# A minibinder for the Ras-binding domain of PI3Kα

The surface covered by this binder lies on the Ras-binding domain of human PI3Kα (phosphatidylinositol 4,5-bisphosphate 3-kinase catalytic subunit alpha). It comprises strands bearing both nonpolar side chains and lysines, together with neighbouring helices, loops and the domain's N-terminus.

Target sequence: KGQIIVVIWVIVSPNNDKQKYTLKINHDCVPEQVIAEAIRKKTRSMLLSSEQLKLCVLEYQGKYILKVCGCDEYFLEKYPLSQYKYIRSCIMLGRMPNLMLMA

Starting binder, 74 residues: SRRERRRRINRAYARIRNRIWRLIDEIDEDEEGDEEADEAREDEIDRLIESQRAHYEKHADLIDPRLLRARPDQ

Here is the predicted structure of the unmutated complex.
Amino acid sequence: KGQIIVVIWVIVSPNNDKQKYTLKINHDCVPEQVIAEAIRKKTRSMLLSSEQLKLCVLEYQGKYILKVCGCDEYFLEKYPLSQYKYIRSCIMLGRMPNLMLMA
Amino acid sequence: SRRERRRRINRAYARIRNRIWRLIDEIDEDEEGDEEADEAREDEIDRLIESQRAHYEKHADLIDPRLLRARPDQ
């Protein structure tokens, strides 16, 4: 089992600024788990309790979907990331996957 | 030699990849997080990702495909 690197872009209110988080994830992770890892990294400086972090992750998982940056390809199913065409294409072509959280 | 050049190209690619992975580890290990330092690390990761992409684009047919695949857990 192996890890890959993905870049996750998150839009931050109120200015619609984009924040970028670079993650090492297991290539077998499902989109829901990728969102969880992104949120853990996003909120690390907020020093949340374990329970606060769980609630934050659940909120984002319920409200947001992962999307490919720059096109209308969404990660709606619960497949391992390595099975998605975009991810396989990035690996084959030596490109870094760039994903974004969309409401 | 041709073989020696291929080795150098692959070592350079691997070096870029390893530095990106190390920077991610450094951010993850920074429990009490200096936000300014971690932001600088992310900026460096951005530069390295572009360097990696450019290196691959220039030398694609020489890059060992094993360097593109998922990396074993550590």

Every structure and outcome described here was predicted by computer, not measured in a laboratory.

The binder met this surface with two helices and a C-terminal tail. Helix 1 lay against target Ile5, Thr22 and Lys24 and reached Lys41, while helix 2 ran from target Ser45 past Lys20 to the region around Arg95. Each trial was compared with the parent sequence, meaning the best design up to that point.

## The tail and the far end of helix 2

Trial 1 changed binder Arg53 to Trp. The arginine, in helix 2, had rested against target Arg95, bringing two positive charges together. Seemingly, the variant's predicted affinity was lower than that of the parent sequence, so arginine stayed. Trp53 still touched Arg95, and binder Asp73 gained a hydrogen bond to target Gln3; these contacts did not explain the loss.

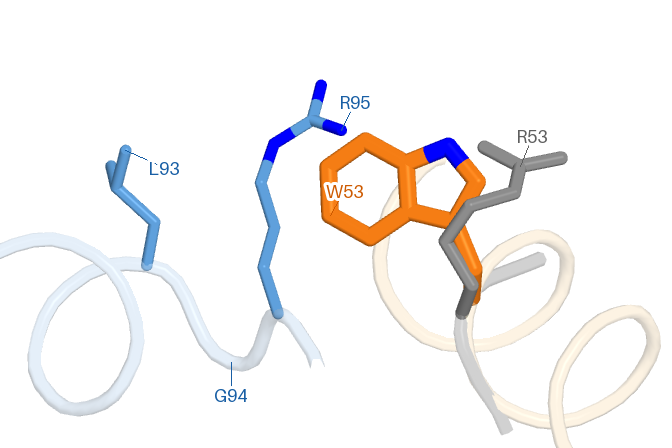
Binder Arg53 to Trp, with the old side chain in gray, the new one in orange and target Leu93, Gly94 and Arg95 in blue. Here and below, any dashes link polar atoms that lie close in one sampled model; the text follows the consensus of the predictions, so the two can differ.

Trial 2 changed binder Ala70 to Pro in the tail, where alanine had touched only target Gly2. The predicted effect on affinity was beneficial, and the mutation was kept. Proline also reached target Ile4, His27 and Ile91, although hydrogen bonds to target Ser45 and the Thr22 backbone were lost elsewhere. Its ring probably filled a largely nonpolar patch while stiffening the tail.

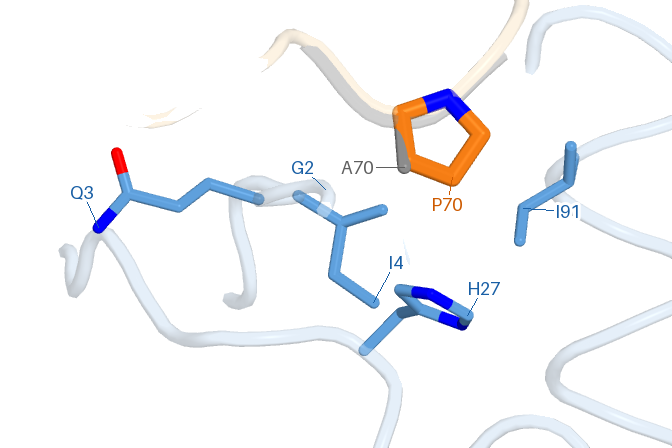
Binder Ala70 to Pro, with target Gly2, Ile4, His27 and Ile91.

Trial 3 changed binder Asp73 to Pro, replacing a tail residue that lay against target Gln3. According to the prediction, the variant bound about as well as the parent sequence, which was retained. Pro73 only grazed the target's first three residues, perhaps too lightly for its ring to contribute much.

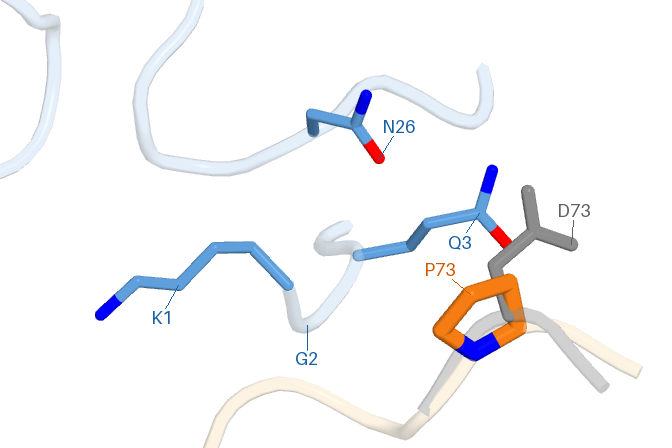
Binder Asp73 to Pro, with target Lys1, Gly2, Gln3 and Asn26.

Trial 4 changed binder Tyr56 to Leu in helix 2, where tyrosine had contacted target Leu93. As a variant of the parent sequence, this was predicted to be an equally effective binder, and it was not adopted. Leucine touched target Gly94 instead, apparently trading one contact for another of similar value.

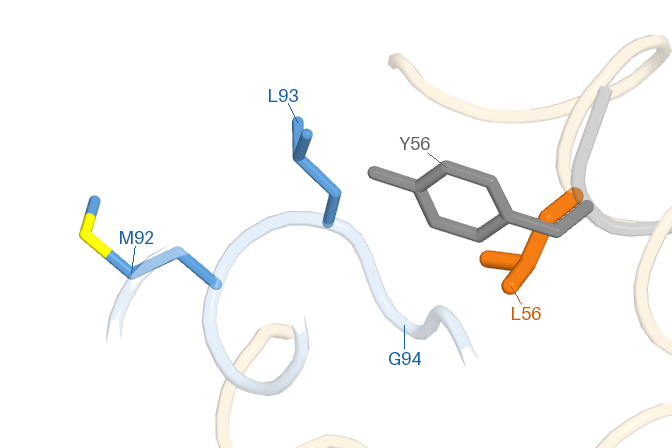
Binder Tyr56 to Leu, with target Met92, Leu93 and Gly94.

Trial 5 combined binder Pro70 to Gln with Pro72 to Asp. Pro70 had nestled among target Gly2, Ile4, His27 and Ile91, whereas Pro72 had merely brushed Lys1 and Gly2. The variant behaved in the model as a severely compromised binder and was discarded. Gln70 touched target Ile4 and hydrogen-bonded to the Ile5 backbone, Asp72 made little contact, and the backbone hydrogen bond between binder Arg71 and target Gln3 disappeared. Removing both prolines may have loosened the tail, but their separate contributions could not be judged.

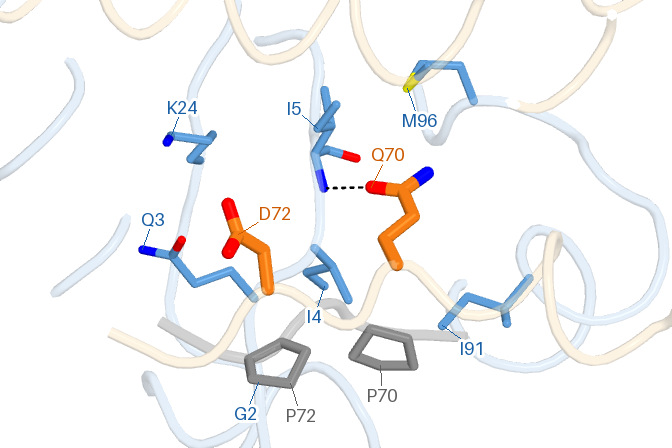
Binder Pro70 to Gln and Pro72 to Asp, with target Gln3, Ile4, Ile5, Lys24 and Ile91.

Trial 6 changed binder Tyr56 to Phe, removing the hydroxyl from the ring beside target Leu93. With phenylalanine in place, predicted binding was slightly stronger than for the parent sequence, and the mutation was kept. Phe56 touched both Leu93 and Gly94, so a plain aromatic ring may have fitted this site a little more closely than tyrosine or leucine.

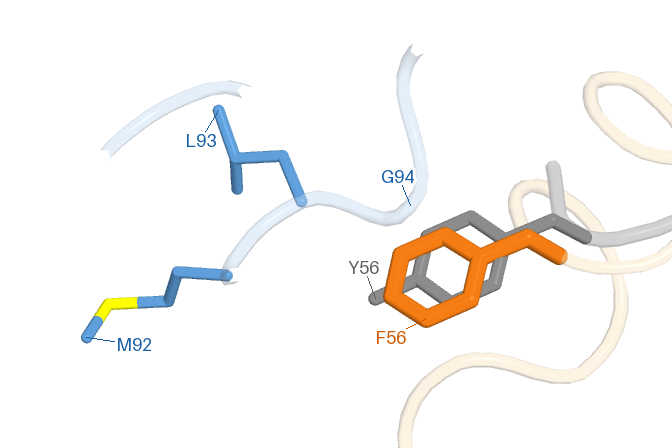
Binder Tyr56 to Phe, with target Met92, Leu93 and Gly94.

## The faces of the two helices

Trial 7 changed binder Trp21 to Phe in helix 1. Tryptophan had covered Gln3, Ile4, Ile5 and Lys24 on the target's strands. The variant's computed affinity appeared higher, and it became the parent sequence. Phe21 kept all these contacts except Ile4, and binder Ile20 now reached target Ile5. The smaller ring plausibly let the helix settle against the strands.

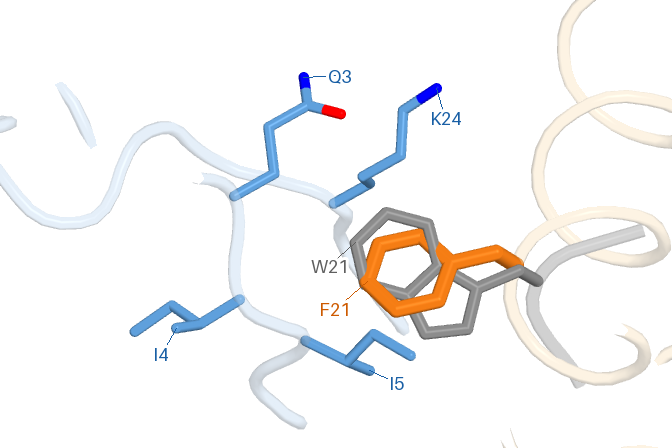
Binder Trp21 to Phe, with target Gln3, Ile4, Ile5 and Lys24.

Trial 8 changed binder Glu39 to Gln, at a helix 2 position without lasting target contact. No effect on affinity was expected from the model, and the parent sequence stood. Glutamine likewise found no steady partner, which probably explained the result, although salt bridges to target Lys41 and Arg95 appeared elsewhere and a hydrogen bond to Thr22 was lost.

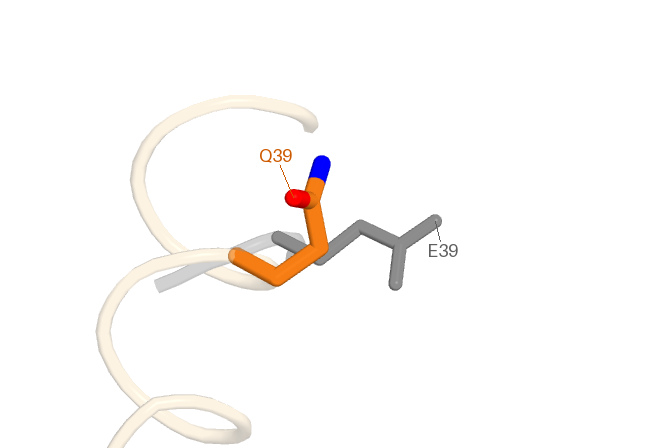
Binder Glu39 to Gln, with no target residue near enough to be drawn.

Trial 9 combined binder Asp46 to Ser with Arg53 to Glu, both in helix 2. Asp46 had formed a salt bridge with target Lys20, while Arg53 by now had no persistent contact. According to the prediction, the variant bound better than the parent sequence, and both mutations were carried forward. Ser46 hydrogen-bonded to Lys20, and Glu53 lay against target Arg95 and hydrogen-bonded to the Met96 backbone. The bonds to target Ser45 and the Thr22 backbone also returned. An acid plausibly suited the positive surroundings of Arg95, but this trial alone could not divide the credit.

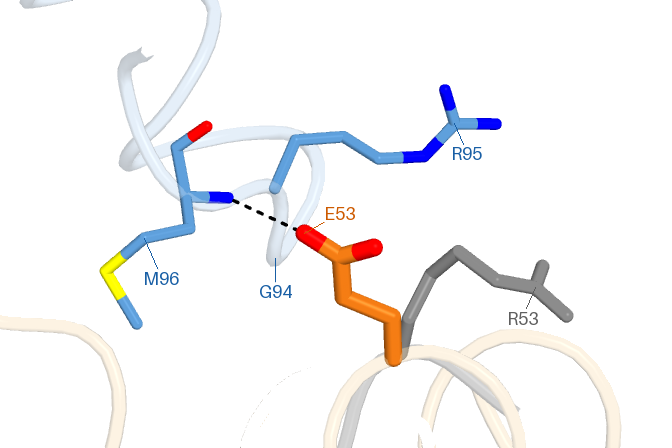
Binder Arg53 to Glu, with target Gly94, Arg95 and Met96.

Trial 10 combined binder Ile24 to Glu with Phe56 to Asn. Ile24, in helix 1, had sat on target Ile5, Thr22 and Lys24, and Phe56 on Leu93 and Gly94. As a variant of the parent sequence, this was predicted to be a far weaker binder, and it was rejected. It could not be placed reliably on the target. Making two nonpolar contact residues polar probably undermined the packing, though either mutation might have dominated.

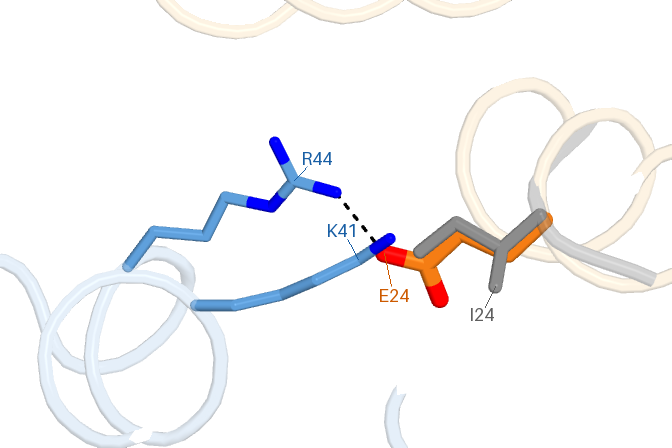
Binder Ile24 to Glu, with the old binder laid onto the new pose and target Lys41 and Arg44 drawn.

Trial 11 changed binder Tyr13 to Leu in helix 1, where tyrosine had only skimmed target Gly94. The variant behaved as a compromised binder in the prediction, so tyrosine remained. Leu13 made no lasting contact. New contacts with target Lys20 and Gly94 arose elsewhere, but binder Phe56 left target Leu93 and binder Ser46 lost its bond to Lys20. The tyrosine may therefore have supported the interface indirectly.

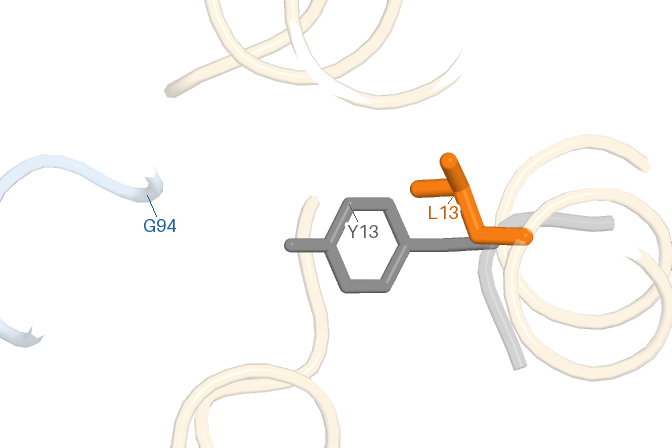
Binder Tyr13 to Leu, with target Gly94.

## Polar positions in helix 2 and the loops

Trial 12 changed binder Glu35 to Ala, removing a helix 2 side chain that hydrogen-bonded to target Ser45. With alanine in place, modelled binding was about the same as for the parent sequence, which was retained. Ala35 had no steady partner, while binder Asp73 gained a hydrogen bond to target Gln3. The Ser45 bond was probably worth little, as is common where water competes for polar groups.

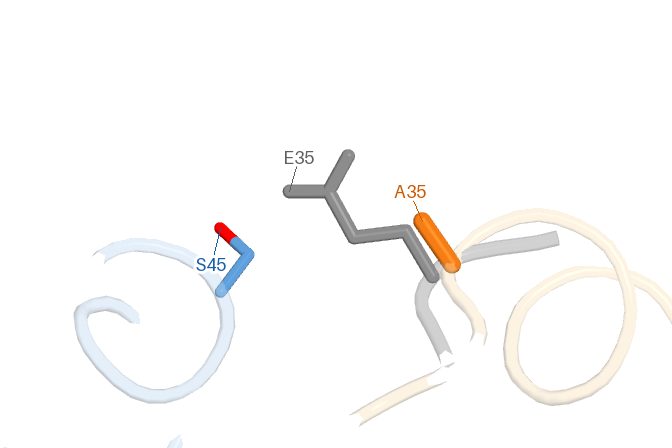
Binder Glu35 to Ala, with target Ser45.

Trial 13 combined binder Glu42 to Gly with Asp73 to Gln. Glu42, in helix 2, had touched target Tyr21 and hydrogen-bonded to both the backbone and side chain of Thr22; Asp73 had touched Gln3. The variant's predicted affinity appeared far lower than that of the parent sequence, and neither mutation was kept. No trustworthy arrangement of the complex emerged. Glycine would remove the Thr22 bonds and could destabilize the helix, making it the likelier cause, although it was not tested alone.

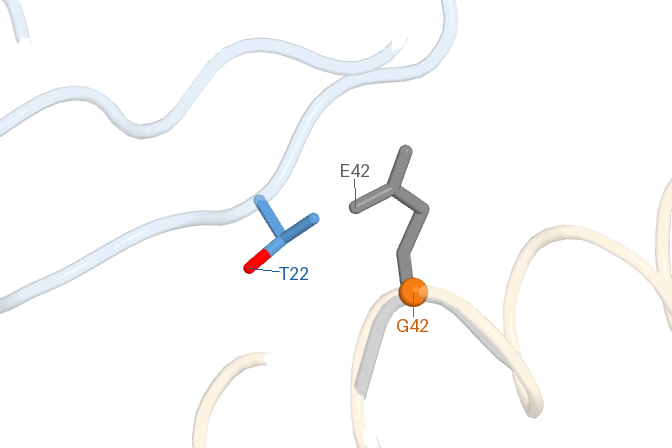
Binder Glu42 to Gly, with the old binder laid onto the new pose and target Thr22 drawn.

Trial 14 combined binder Glu39 to Gln with Asp73 to Pro. Glu39 had still lacked a steady partner, and Asp73 had still lain against target Gln3. The predicted effect on affinity was slightly beneficial, and both mutations entered the parent sequence. Gln39 made no lasting contact, while Pro73 rested on target Lys1. Each mutation had been neutral alone in an earlier parent, and the contacts did not clearly explain this small gain.

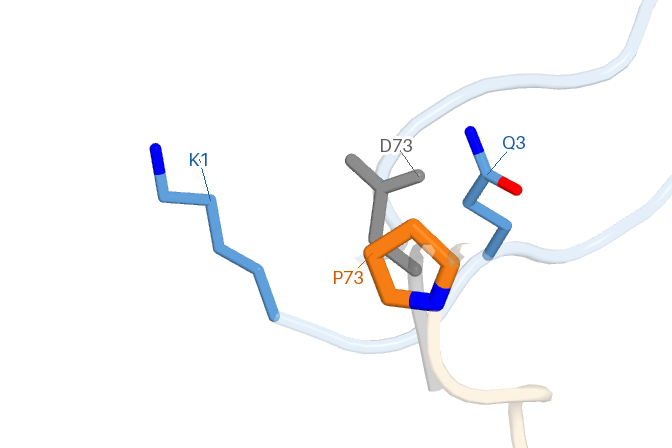
Binder Asp73 to Pro, with target Lys1 and Gln3.

Trial 15 changed binder Glu31 to Asp in the loop between the helices, where glutamate had lightly brushed target Arg44. According to the prediction, the variant bound no differently from the parent sequence, and it was set aside. Asp31 only grazed target Arg44 and Leu47. Despite some added contacts elsewhere, the position seemed too peripheral for side-chain length to matter.

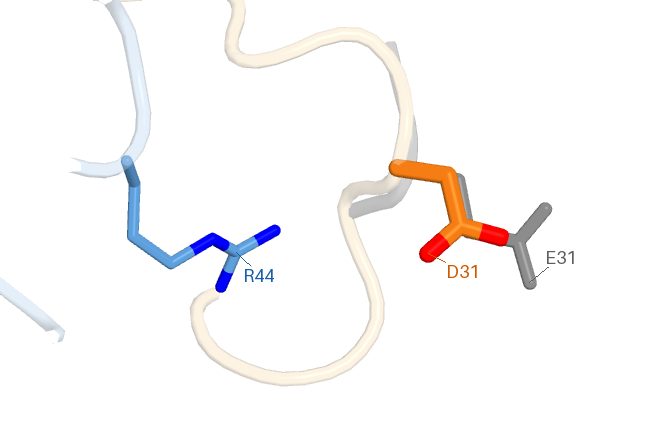
Binder Glu31 to Asp, with target Arg44.

Trial 16 changed binder Ser46 to Asp, restoring the original residue where serine had hydrogen-bonded to target Lys20. As a variant of the parent sequence, this was computed to be an equally effective binder, so serine stayed. Asp46 regained the salt bridge, while binder Glu42 lost contacts with target Lys20 and Tyr21. Either residue apparently served, which suggested that Glu53 had supplied the gain in trial 9.

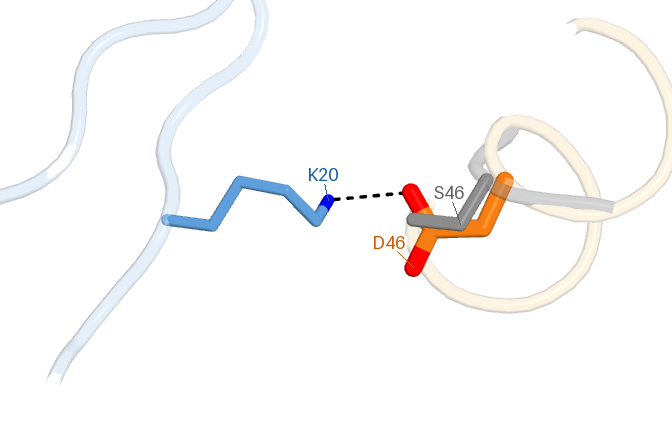
Binder Ser46 to Asp, with target Lys20.

## The interface as a whole

The best design came from trial 14. It carried Trp21 to Phe, Glu39 to Gln, Asp46 to Ser, Arg53 to Glu, Tyr56 to Phe, Ala70 to Pro and Asp73 to Pro. Its interface was modelled with confidence, and it was predicted to bind far better than the starting design.

Final sequence: SRRERRRRINRAYARIRNRIFRLIDEIDEDEEGDEEADQAREDEISRLIESQEAHFEKHADLIDPRLLRPRPPQ

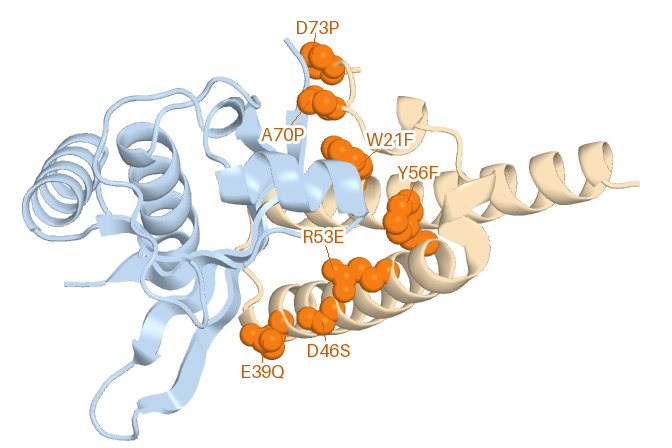
The final complex, with the target in pale blue, the binder in pale orange and side chains that differ from the start as orange spheres.

The predictions favored a binder with nonpolar side chains over the target's strands: Phe rather than Trp at position 21, flanked by Ile20 and Ile24 around target Ile5. They also favored Pro70 against target Ile4 and His27 and, by a small margin, Phe56 against target Leu93 and Gly94. The preferred polar arrangement placed binder Glu42 on target Thr22, Glu53 beside target Arg95, and either Ser or Asp at position 46 beside target Lys20. Binder positions 31, 35 and 39 tolerated the mutations tried.

The predictions disfavored Trp at binder position 53 and Leu at position 13. The largest computed losses came from paired mutations, which argued against removing both Pro70 and Pro72, making positions 24 and 56 polar together, or combining Gly42 with Gln73.